Client: The target is an AidA/PixA family protein from Burkholderia cenocepacia.

Target sequence: MEITAYPGDRVQFTGVSIYDNSDDAVIIYNIPRYQGDEVFNPFVCNTVVRNGAVEPNPDSGSRNGLPPLKKQLTFATFDSSVRKSGTEYFGVCFALYKLVGGQNQELFGYYWWDPKIYVPA

Starting minibinder: RLLATLVFDENGKLLEEEIFDKDFKYESTFDKEEGRFDFKVTYKNKNVVAIKLTLGNKHYFFFFPI

This is the structural model for those sequences.
Amino acid sequence: MEITAYPGDRVQFTGVSIYDNSDDAVIIYNIPRYQGDEVFNPFVCNTVVRNGAVEPNPDSGSRNGLPPLKKQLTFATFDSSVRKSGTEYFGVCFALYKLVGGQNQELFGYYWWDPKIYVPA
Amino acid sequence: RLLATLVFDENGKLLEEEIFDKDFKYESTFDKEEGRFDFKVTYKNKNVVAIKLTLGNKHYFFFFPI
Repeated sequence: MEITAYPGDRVQFTGVSIYDNSDDAVIIYNIPRYQGDEVFNPFVCNTVVRNGAVEPNPDSGSRNGLPPLKKQLTFATFDSSVRKSGTEYFGVCFALYKLVGGQNQELFGYYWWDPKIYVPA
Repeated sequence: RLLATLVFDENGKLLEEEIFDKDFKYESTFDKEEGRFDFKVTYKNKNVVAIKLTLGNKHYFFFFPI
């Protein structure tokens, strides 16, 4: 599968943990260009805060998690835009932190792959 | 090692799908009110993570075993 786009397209990368009970974190830390054209503008790492998320209440009197607690959810994104047409070979580098002992996330490992983007003229 | 790539439009419709490992199975839903994709993934007895790329009006998901 080829990643394709047009100049001016907005670009956002985020890490997602998708398995059950996941308190693990997928943290993107670099998106380097290795070869080809500068198709992406420079990336900016942004922190996005979402308010009004809910979680089960550990102090629930009925022991069913209700009423839920509101909480602030924070995550990071890598944002850019498509600068121009061309082909860029780039990497996506991310770290996995796993929840250990129910309290602390600790580094489990580093992962990466090197996709390609093609923007027709 | 990349297991699969999925591409959705802005309304959650699947546009493209490439499965690189036949043992990768998934179910997806799209919450239109939240604009959120939810996945249930099975890959052997391993956990799976994803990188999401939003590019223009398309959403790509790249799945990896850990």

All structures and binding effects discussed here are predicted by computation, not measured.

The first mutant is Phe39→Ile, in the binder's fourth strand, where the phenylalanine just grazes target Ile18. What happens?

Consultant: Predicted affinity decreases, so the starting design remains the incumbent. Ile39 makes no lasting contact with the target. The larger ring may be needed to reach Ile18 or to fill out the binder's own fold.

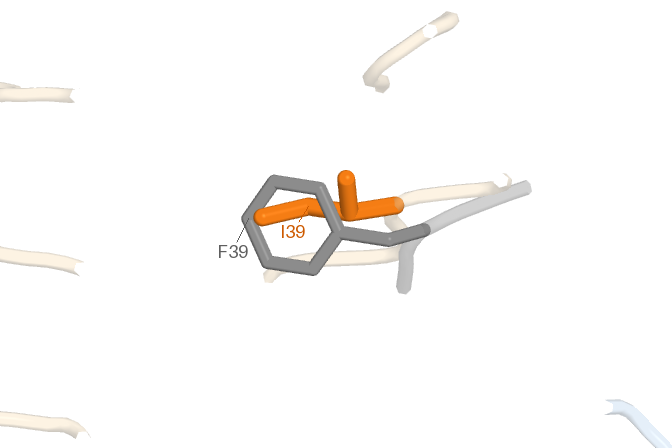
Phe39→Ile, with the old side chain gray and the new one orange; target residues, blue in close-ups, are too distant to appear here. In every panel, a dashed line is a polar contact in that particular model; some don't hold up in repeat predictions, and the text doesn't count them.

Client: Binder Leu55, in the fifth strand, rests against target Ala5 and Val11. What about Leu55→Trp?

Consultant: Predicted affinity decreases sharply, and the mutation is dropped. No reliable bound arrangement emerges. The likely explanation is that an indole is too bulky for the space leucine occupies.

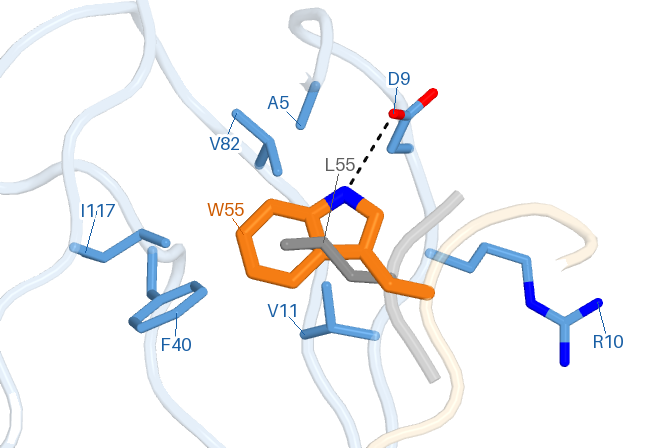
Leu55→Trp among target residues including Ala5, Val11, Val82 and Ile117.

Client: Thr5, in the binder's first strand, touches target Met1. How does Thr5→Ser fare?

Consultant: It lowers predicted affinity, so threonine stays. Serine still touches Met1, but the missing methyl group may loosen the fit or make the strand less stable.

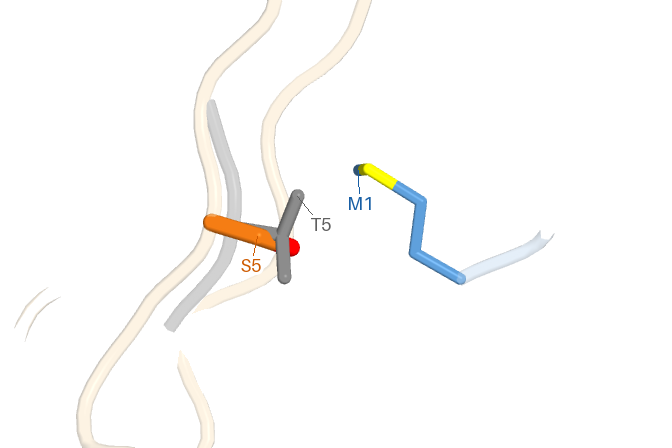
Thr5→Ser beside target Met1.

Client: Lys58→Glu reverses a charge in the binder's sixth strand, where the lysine brushes target Thr4. What follows?

Consultant: A decrease in predicted affinity, and the incumbent stands. Glu58 has no persistent partner on the target. Lysine's longer reach may help, although so faint a contact is a thin explanation.

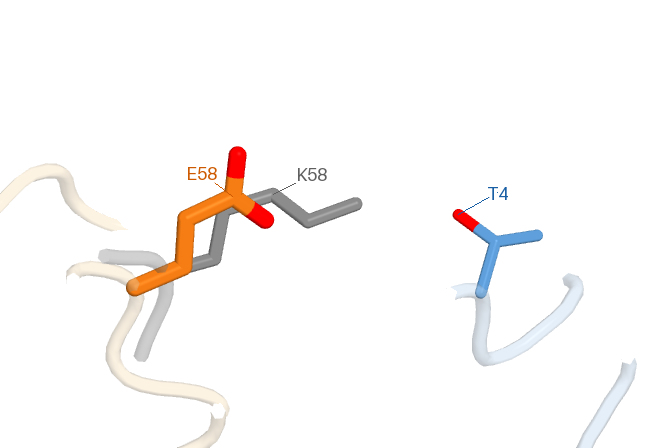
Lys58→Glu near target Thr4.

Client: Arg36→Glu reverses a charge in the binder's fourth strand, where the arginine has no stable target contact. What follows there?

Consultant: Predicted affinity increases, and this mutant becomes the incumbent. Glu36 forms a salt bridge with target Arg50. Replacing a positive charge near that arginine with a negative one plausibly turns repulsion into attraction.

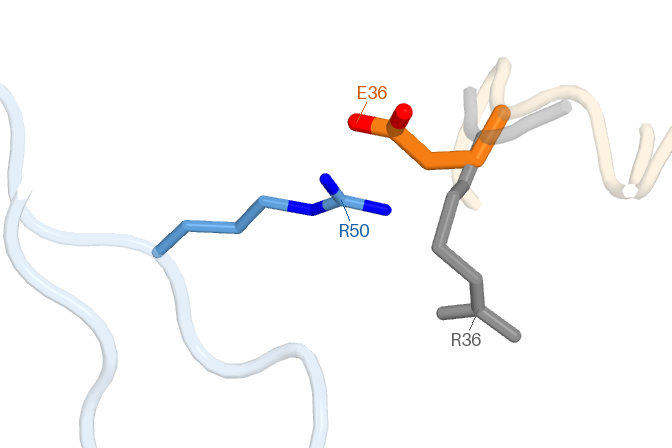
Arg36→Glu with target Arg50.

Client: Binder Lys52, in the fifth strand, shares a backbone hydrogen bond with target Thr14. What does Lys52→Tyr do?

Consultant: It decreases predicted affinity and is not kept. Tyrosine preserves the backbone bond and leans on Thr14, but binder Phe39 loses the packing against target Ile18 that it has in the incumbent. Accommodating the ring may shift the binder enough to cost more than it adds.

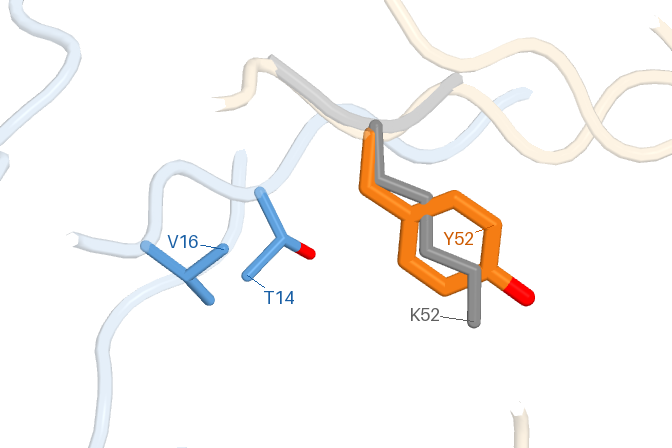
Lys52→Tyr with target Thr14 and Val16.

Client: Consider Glu17→Asp/Glu18→Asp/Phe39→Leu/Ile51→Ala. In the binder's second strand, Glu17 skims target Met1, while Glu18 lies against it and hydrogen-bonds to its backbone. Binder Phe39 meets target Ile18, and Ile51, in the fifth strand, nestles against target Ile28, Phe94 and Trp113.

Consultant: The decrease in predicted affinity is large, so the incumbent holds. The complex cannot be modelled with confidence. Alanine probably leaves a hydrophobic cavity, and the shorter Asp18 may not reach Met1, but the blame cannot be assigned to any one mutation.

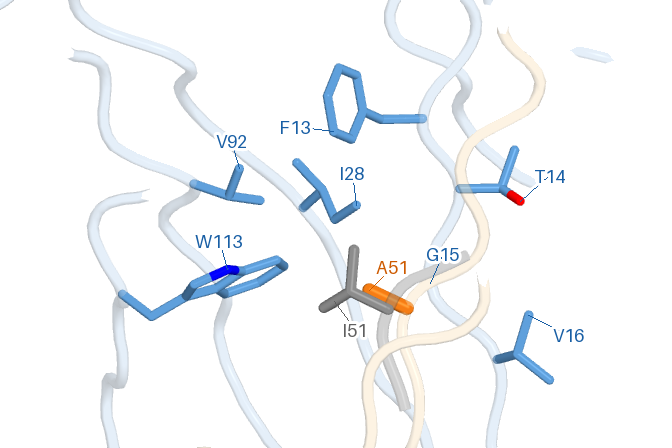
Ile51→Ala among target residues including Phe13, Ile28, Val92 and Trp113.

Client: What about Glu36→Gly/Tyr60→Gln/Phe64→Lys/Ile66→Phe? Binder Glu36 pairs with target Arg50. In the sixth strand, Tyr60 covers target Met1 and Ile3 and hydrogen-bonds to the Thr4 backbone, while Phe64 meets target Phe94 and Trp113. Ile66, at the binder's tail, touches target Leu96 and Tyr111.

Consultant: Predicted affinity falls steeply, and none of these is kept. The salt bridge disappears, Gln60 hardly reaches Ile3, and binder Val7 and Glu18 let go of Met1. Lys64 retains Phe94 but loses Trp113, while Phe66 lies against target Leu96, Lys98 and Phe108. Some packing appears along the fifth strand, but the combined losses probably outweigh it.

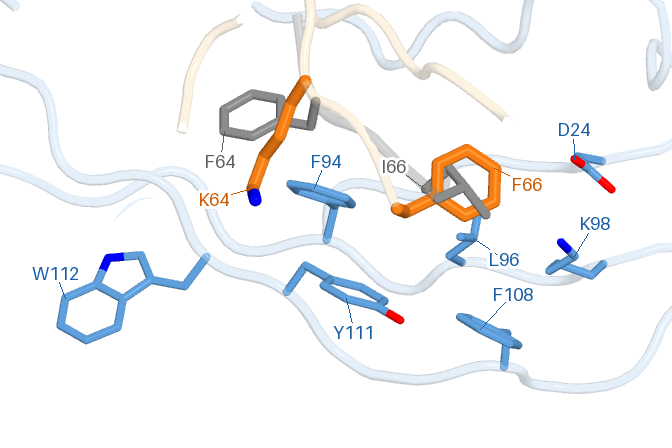
Ile66→Phe and Phe64→Lys with target residues including Phe94, Leu96, Lys98, Phe108 and Tyr111.

Client: Binder Glu33 sits in a loop with no regular target contact. How does Glu33→Lys compare?

Consultant: Predicted affinity is about the same, so the incumbent keeps glutamate. Lysine finds no partner either, which suggests that charge matters little here.

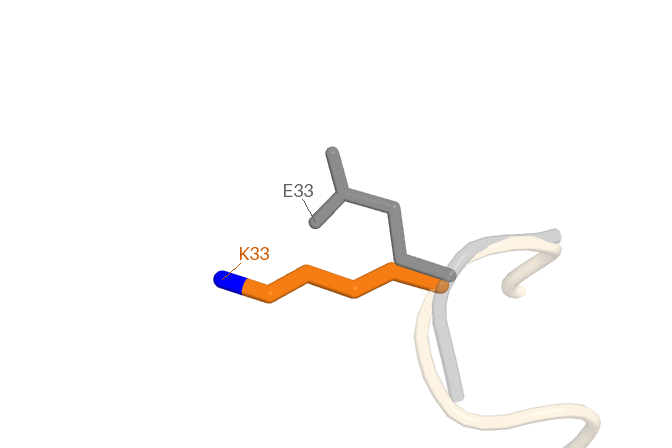
Glu33→Lys, with no target residue near enough to be drawn.

Client: And Thr54→Glu? This fifth-strand binder residue pairs its backbone with that of target Gln12.

Consultant: There is little change in predicted affinity, and threonine stays. Glu54 makes the same hydrogen bond, presumably because main-chain pairing can accommodate either side chain.

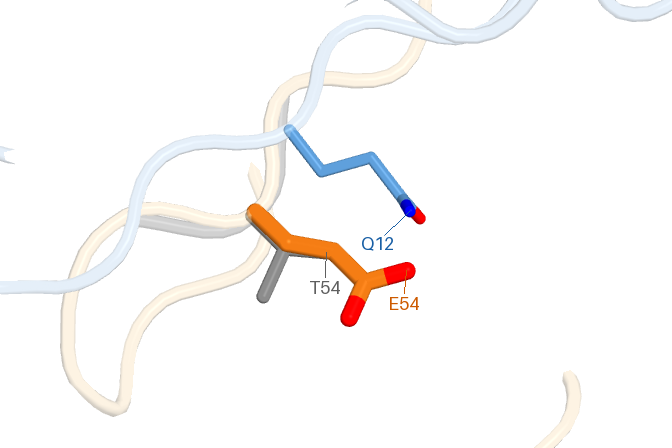
Thr54→Glu beside target Gln12.

Client: What does Tyr60→Gly do by itself? That binder tyrosine contacts target Met1, Ile3 and the Thr4 backbone.

Consultant: It greatly decreases predicted affinity and is discarded. Gly60 holds none of those contacts, and binder Val7 and Glu18 again lose Met1. New contacts appear, from binder Phe62 to Met1 and from Asn47 and Ile66 to target Asp24, but they do not compensate. The tyrosine seems to position the target's N-terminus for other binder residues to grip.

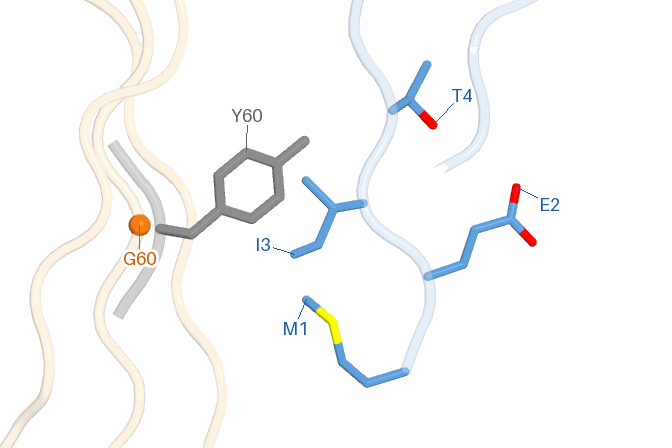
Tyr60→Gly with target Met1, Glu2, Ile3 and Thr4.

Client: Take Glu36→Arg/Ile51→Leu/Leu55→Glu/Phe62→Tyr. Binder Glu36 bridges to target Arg50, Ile51 meets target Ile28, Phe94 and Trp113, and Leu55 meets target Ala5 and Val11. Phe62, in the binder's sixth strand, rests on target Ile3 and Trp113.

Consultant: Predicted affinity decreases severely, leaving the incumbent in place. There is no trustworthy model of the complex to inspect. The mutant undoes the earlier charge swap, reshapes a packed side chain and brings polar groups to hydrophobic sites, any of which could contribute.

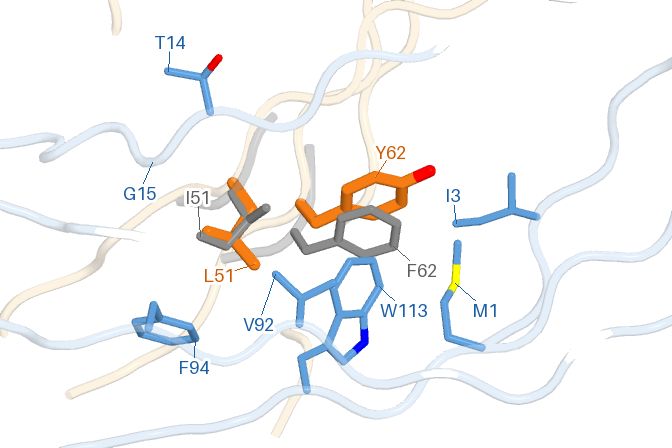
Ile51→Leu and Phe62→Tyr with target residues including Ile3, Phe94 and Trp113.

Client: How about Leu55→Ala, shortening the binder side chain that sits against target Ala5 and Val11?

Consultant: Predicted affinity holds roughly level, and the incumbent keeps leucine. Ala55 only brushes target Thr4, Arg10 and Val11, while binder Lys58 gains a hydrogen bond to the Thr4 backbone, perhaps offsetting the lost packing. Given the tryptophan result, this site appears to tolerate shrinking much better than added bulk.

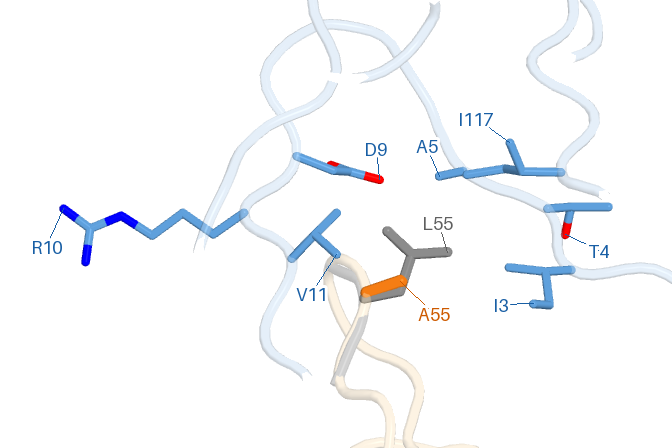
Leu55→Ala with target residues including Thr4, Ala5, Arg10 and Val11.

Client: In Glu33→Lys/Glu34→Asp/Asp38→Asn/Phe61→Trp, none of the original binder residues consistently touches the target. Positions 33 and 34 are in a loop, 38 is in the fourth strand and 61 in the sixth. What is the result?

Consultant: An increase in predicted affinity, so all four mutations join Glu36 in the new incumbent. Trp61 reaches target Val16, while the other three make no lasting contact. Extra hydrophobic burial by the larger ring is a plausible cause, and Glu33→Lys alone was neutral, but no mutant isolates the tryptophan.

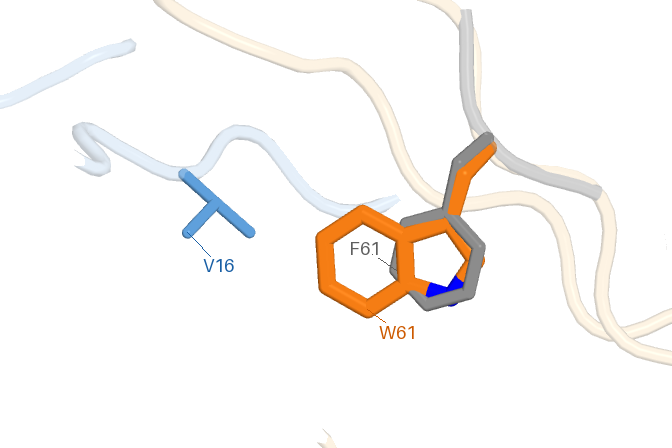
Phe61→Trp beside target Val16.

Client: What about Tyr60→Met, replacing the binder ring that lies on target Met1 and Ile3 and bonds to the Thr4 backbone?

Consultant: Predicted affinity decreases markedly, so tyrosine stays. Met60 keeps only Ile3. Binder Phe62 picks up Met1, but Val7 and Glu18 lose it, just as with glycine. Hydrophobicity alone seems insufficient, and the site probably favors the ring, its hydroxyl or both.

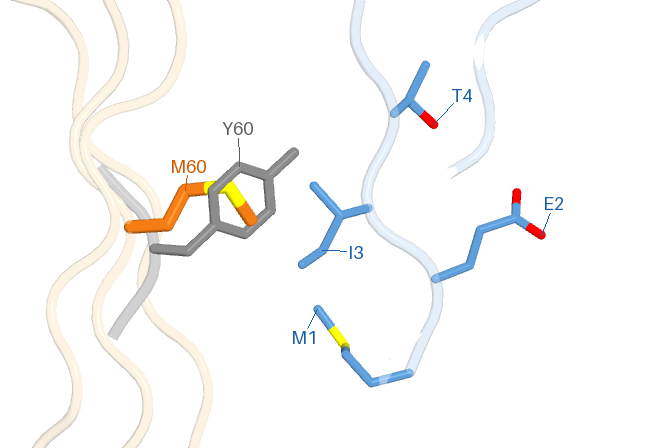
Tyr60→Met with target Met1, Glu2, Ile3 and Thr4.

Client: Binder Gly56, in the loop after the fifth strand, makes a backbone hydrogen bond with target Arg10. How does Gly56→Tyr fare?

Consultant: This mutant has lower predicted affinity and is set aside. Tyr56 touches target Asp9, but the backbone bond is gone and binder Tyr60 loses Met1. The salt bridge from Glu36 to target Arg50, absent in the current incumbent, returns without rescuing it. Glycine likely permits a turn geometry that tyrosine resists.

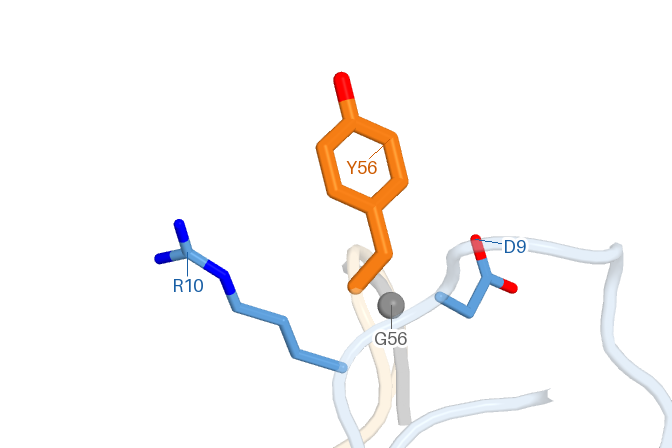
Gly56→Tyr with target Asp9 and Arg10.

Client: And Thr5→Val, where the binder's threonine lies against target Met1?

Consultant: Predicted affinity decreases, and the incumbent is unchanged. Valine still meets Met1, while binder Ile66 loses target Tyr19. The local contacts do not explain the result. Since serine also falls short, threonine's combination of branching and a hydroxyl may matter.

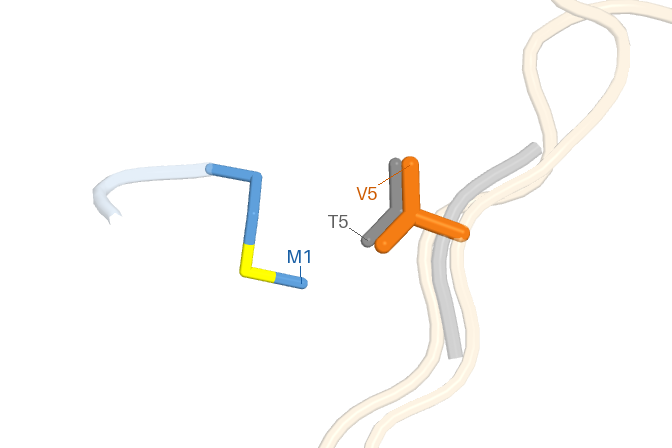
Thr5→Val beside target Met1.

Client: Consider Ala50→Phe/Phe62→Tyr/Phe63→Val/Ile66→Val. Ala50, in the binder's fifth strand, pairs with the backbone of target Val16 and, like binder Phe63, touches target Ile18. Phe62 meets target Ile3 and Trp113, and Ile66 meets target Tyr19, Leu96 and Tyr111.

Consultant: A large decrease in predicted affinity rules this mutant out. Phe50 keeps the backbone bond, but neither it nor Val63 holds Ile18. Tyr62 loses Ile3, and Val66 moves to target Asp24 and Lys98. Binder Asn47 trades target Tyr19 for Asp24, and binder Lys58 and Tyr60 lose their hydrogen bonds to target Thr4. The interface seems disturbed at both ends, with no single mutation identifiable as the cause.

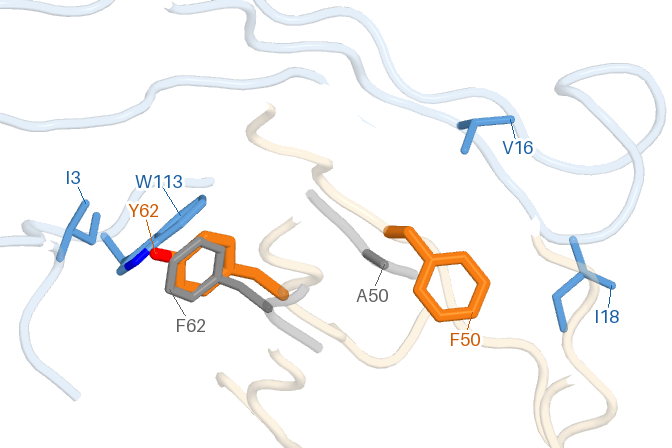
Ala50→Phe and Phe62→Tyr with target Ile3, Val16, Ile18 and Trp113.

Client: Which design is best overall?

Consultant: The incumbent carrying Glu33→Lys/Glu34→Asp/Arg36→Glu/Asp38→Asn/Phe61→Trp. Its predicted affinity is far higher than that of the start, and its interface is modelled with confidence.

Final sequence: RLLATLVFDENGKLLEEEIFDKDFKYESTFDKKDGEFNFKVTYKNKNVVAIKLTLGNKHYWFFFPI

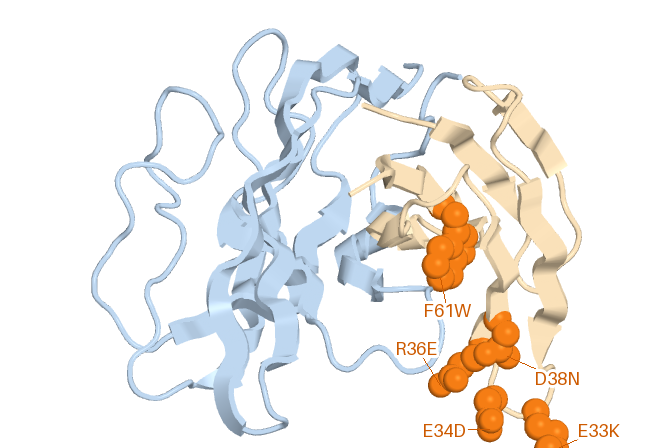
The whole final complex, with the target pale blue, the binder pale orange and side chains that differ from the start as orange spheres.

Client: What does this target want from a binder?

Consultant: The predictions favor a strand running along the target's own, with binder positions 50, 52, 54 and 56 bonded through the backbone to target Val16, Thr14, Gln12 and Arg10. Glycine suits 56, and 54 accepts threonine or glutamate.

They also favor hydrophobic packing beside that strand. Binder Ile51, Phe62 and Phe64 gather around target Trp113, Leu53 meets target Ile3 and Phe13, Ala50 and Phe63 cover target Ile18, and Ile66 reaches target Leu96 and Tyr111. Support for these comes from modelled contacts and combined mutants, so their individual importance is uncertain.

The clearest side-chain preference is tyrosine at 60, which appears to hold the target's N-terminus together with binder Thr5, Val7 and Glu18. Phe39 and Lys58 are worth keeping too. Glutamate is favored over arginine at 36, although its salt bridge is missing from the final model, and tryptophan at 61 is favored as part of a group.

The predictions argue against large aromatics at binder positions 52, 55 and 56, against glutamate at 58, and against even close substitutes for Thr5. They favor adding contacts at the edge of the interface while leaving the strand pairing, the hydrophobic core and the grip on target Met1 intact.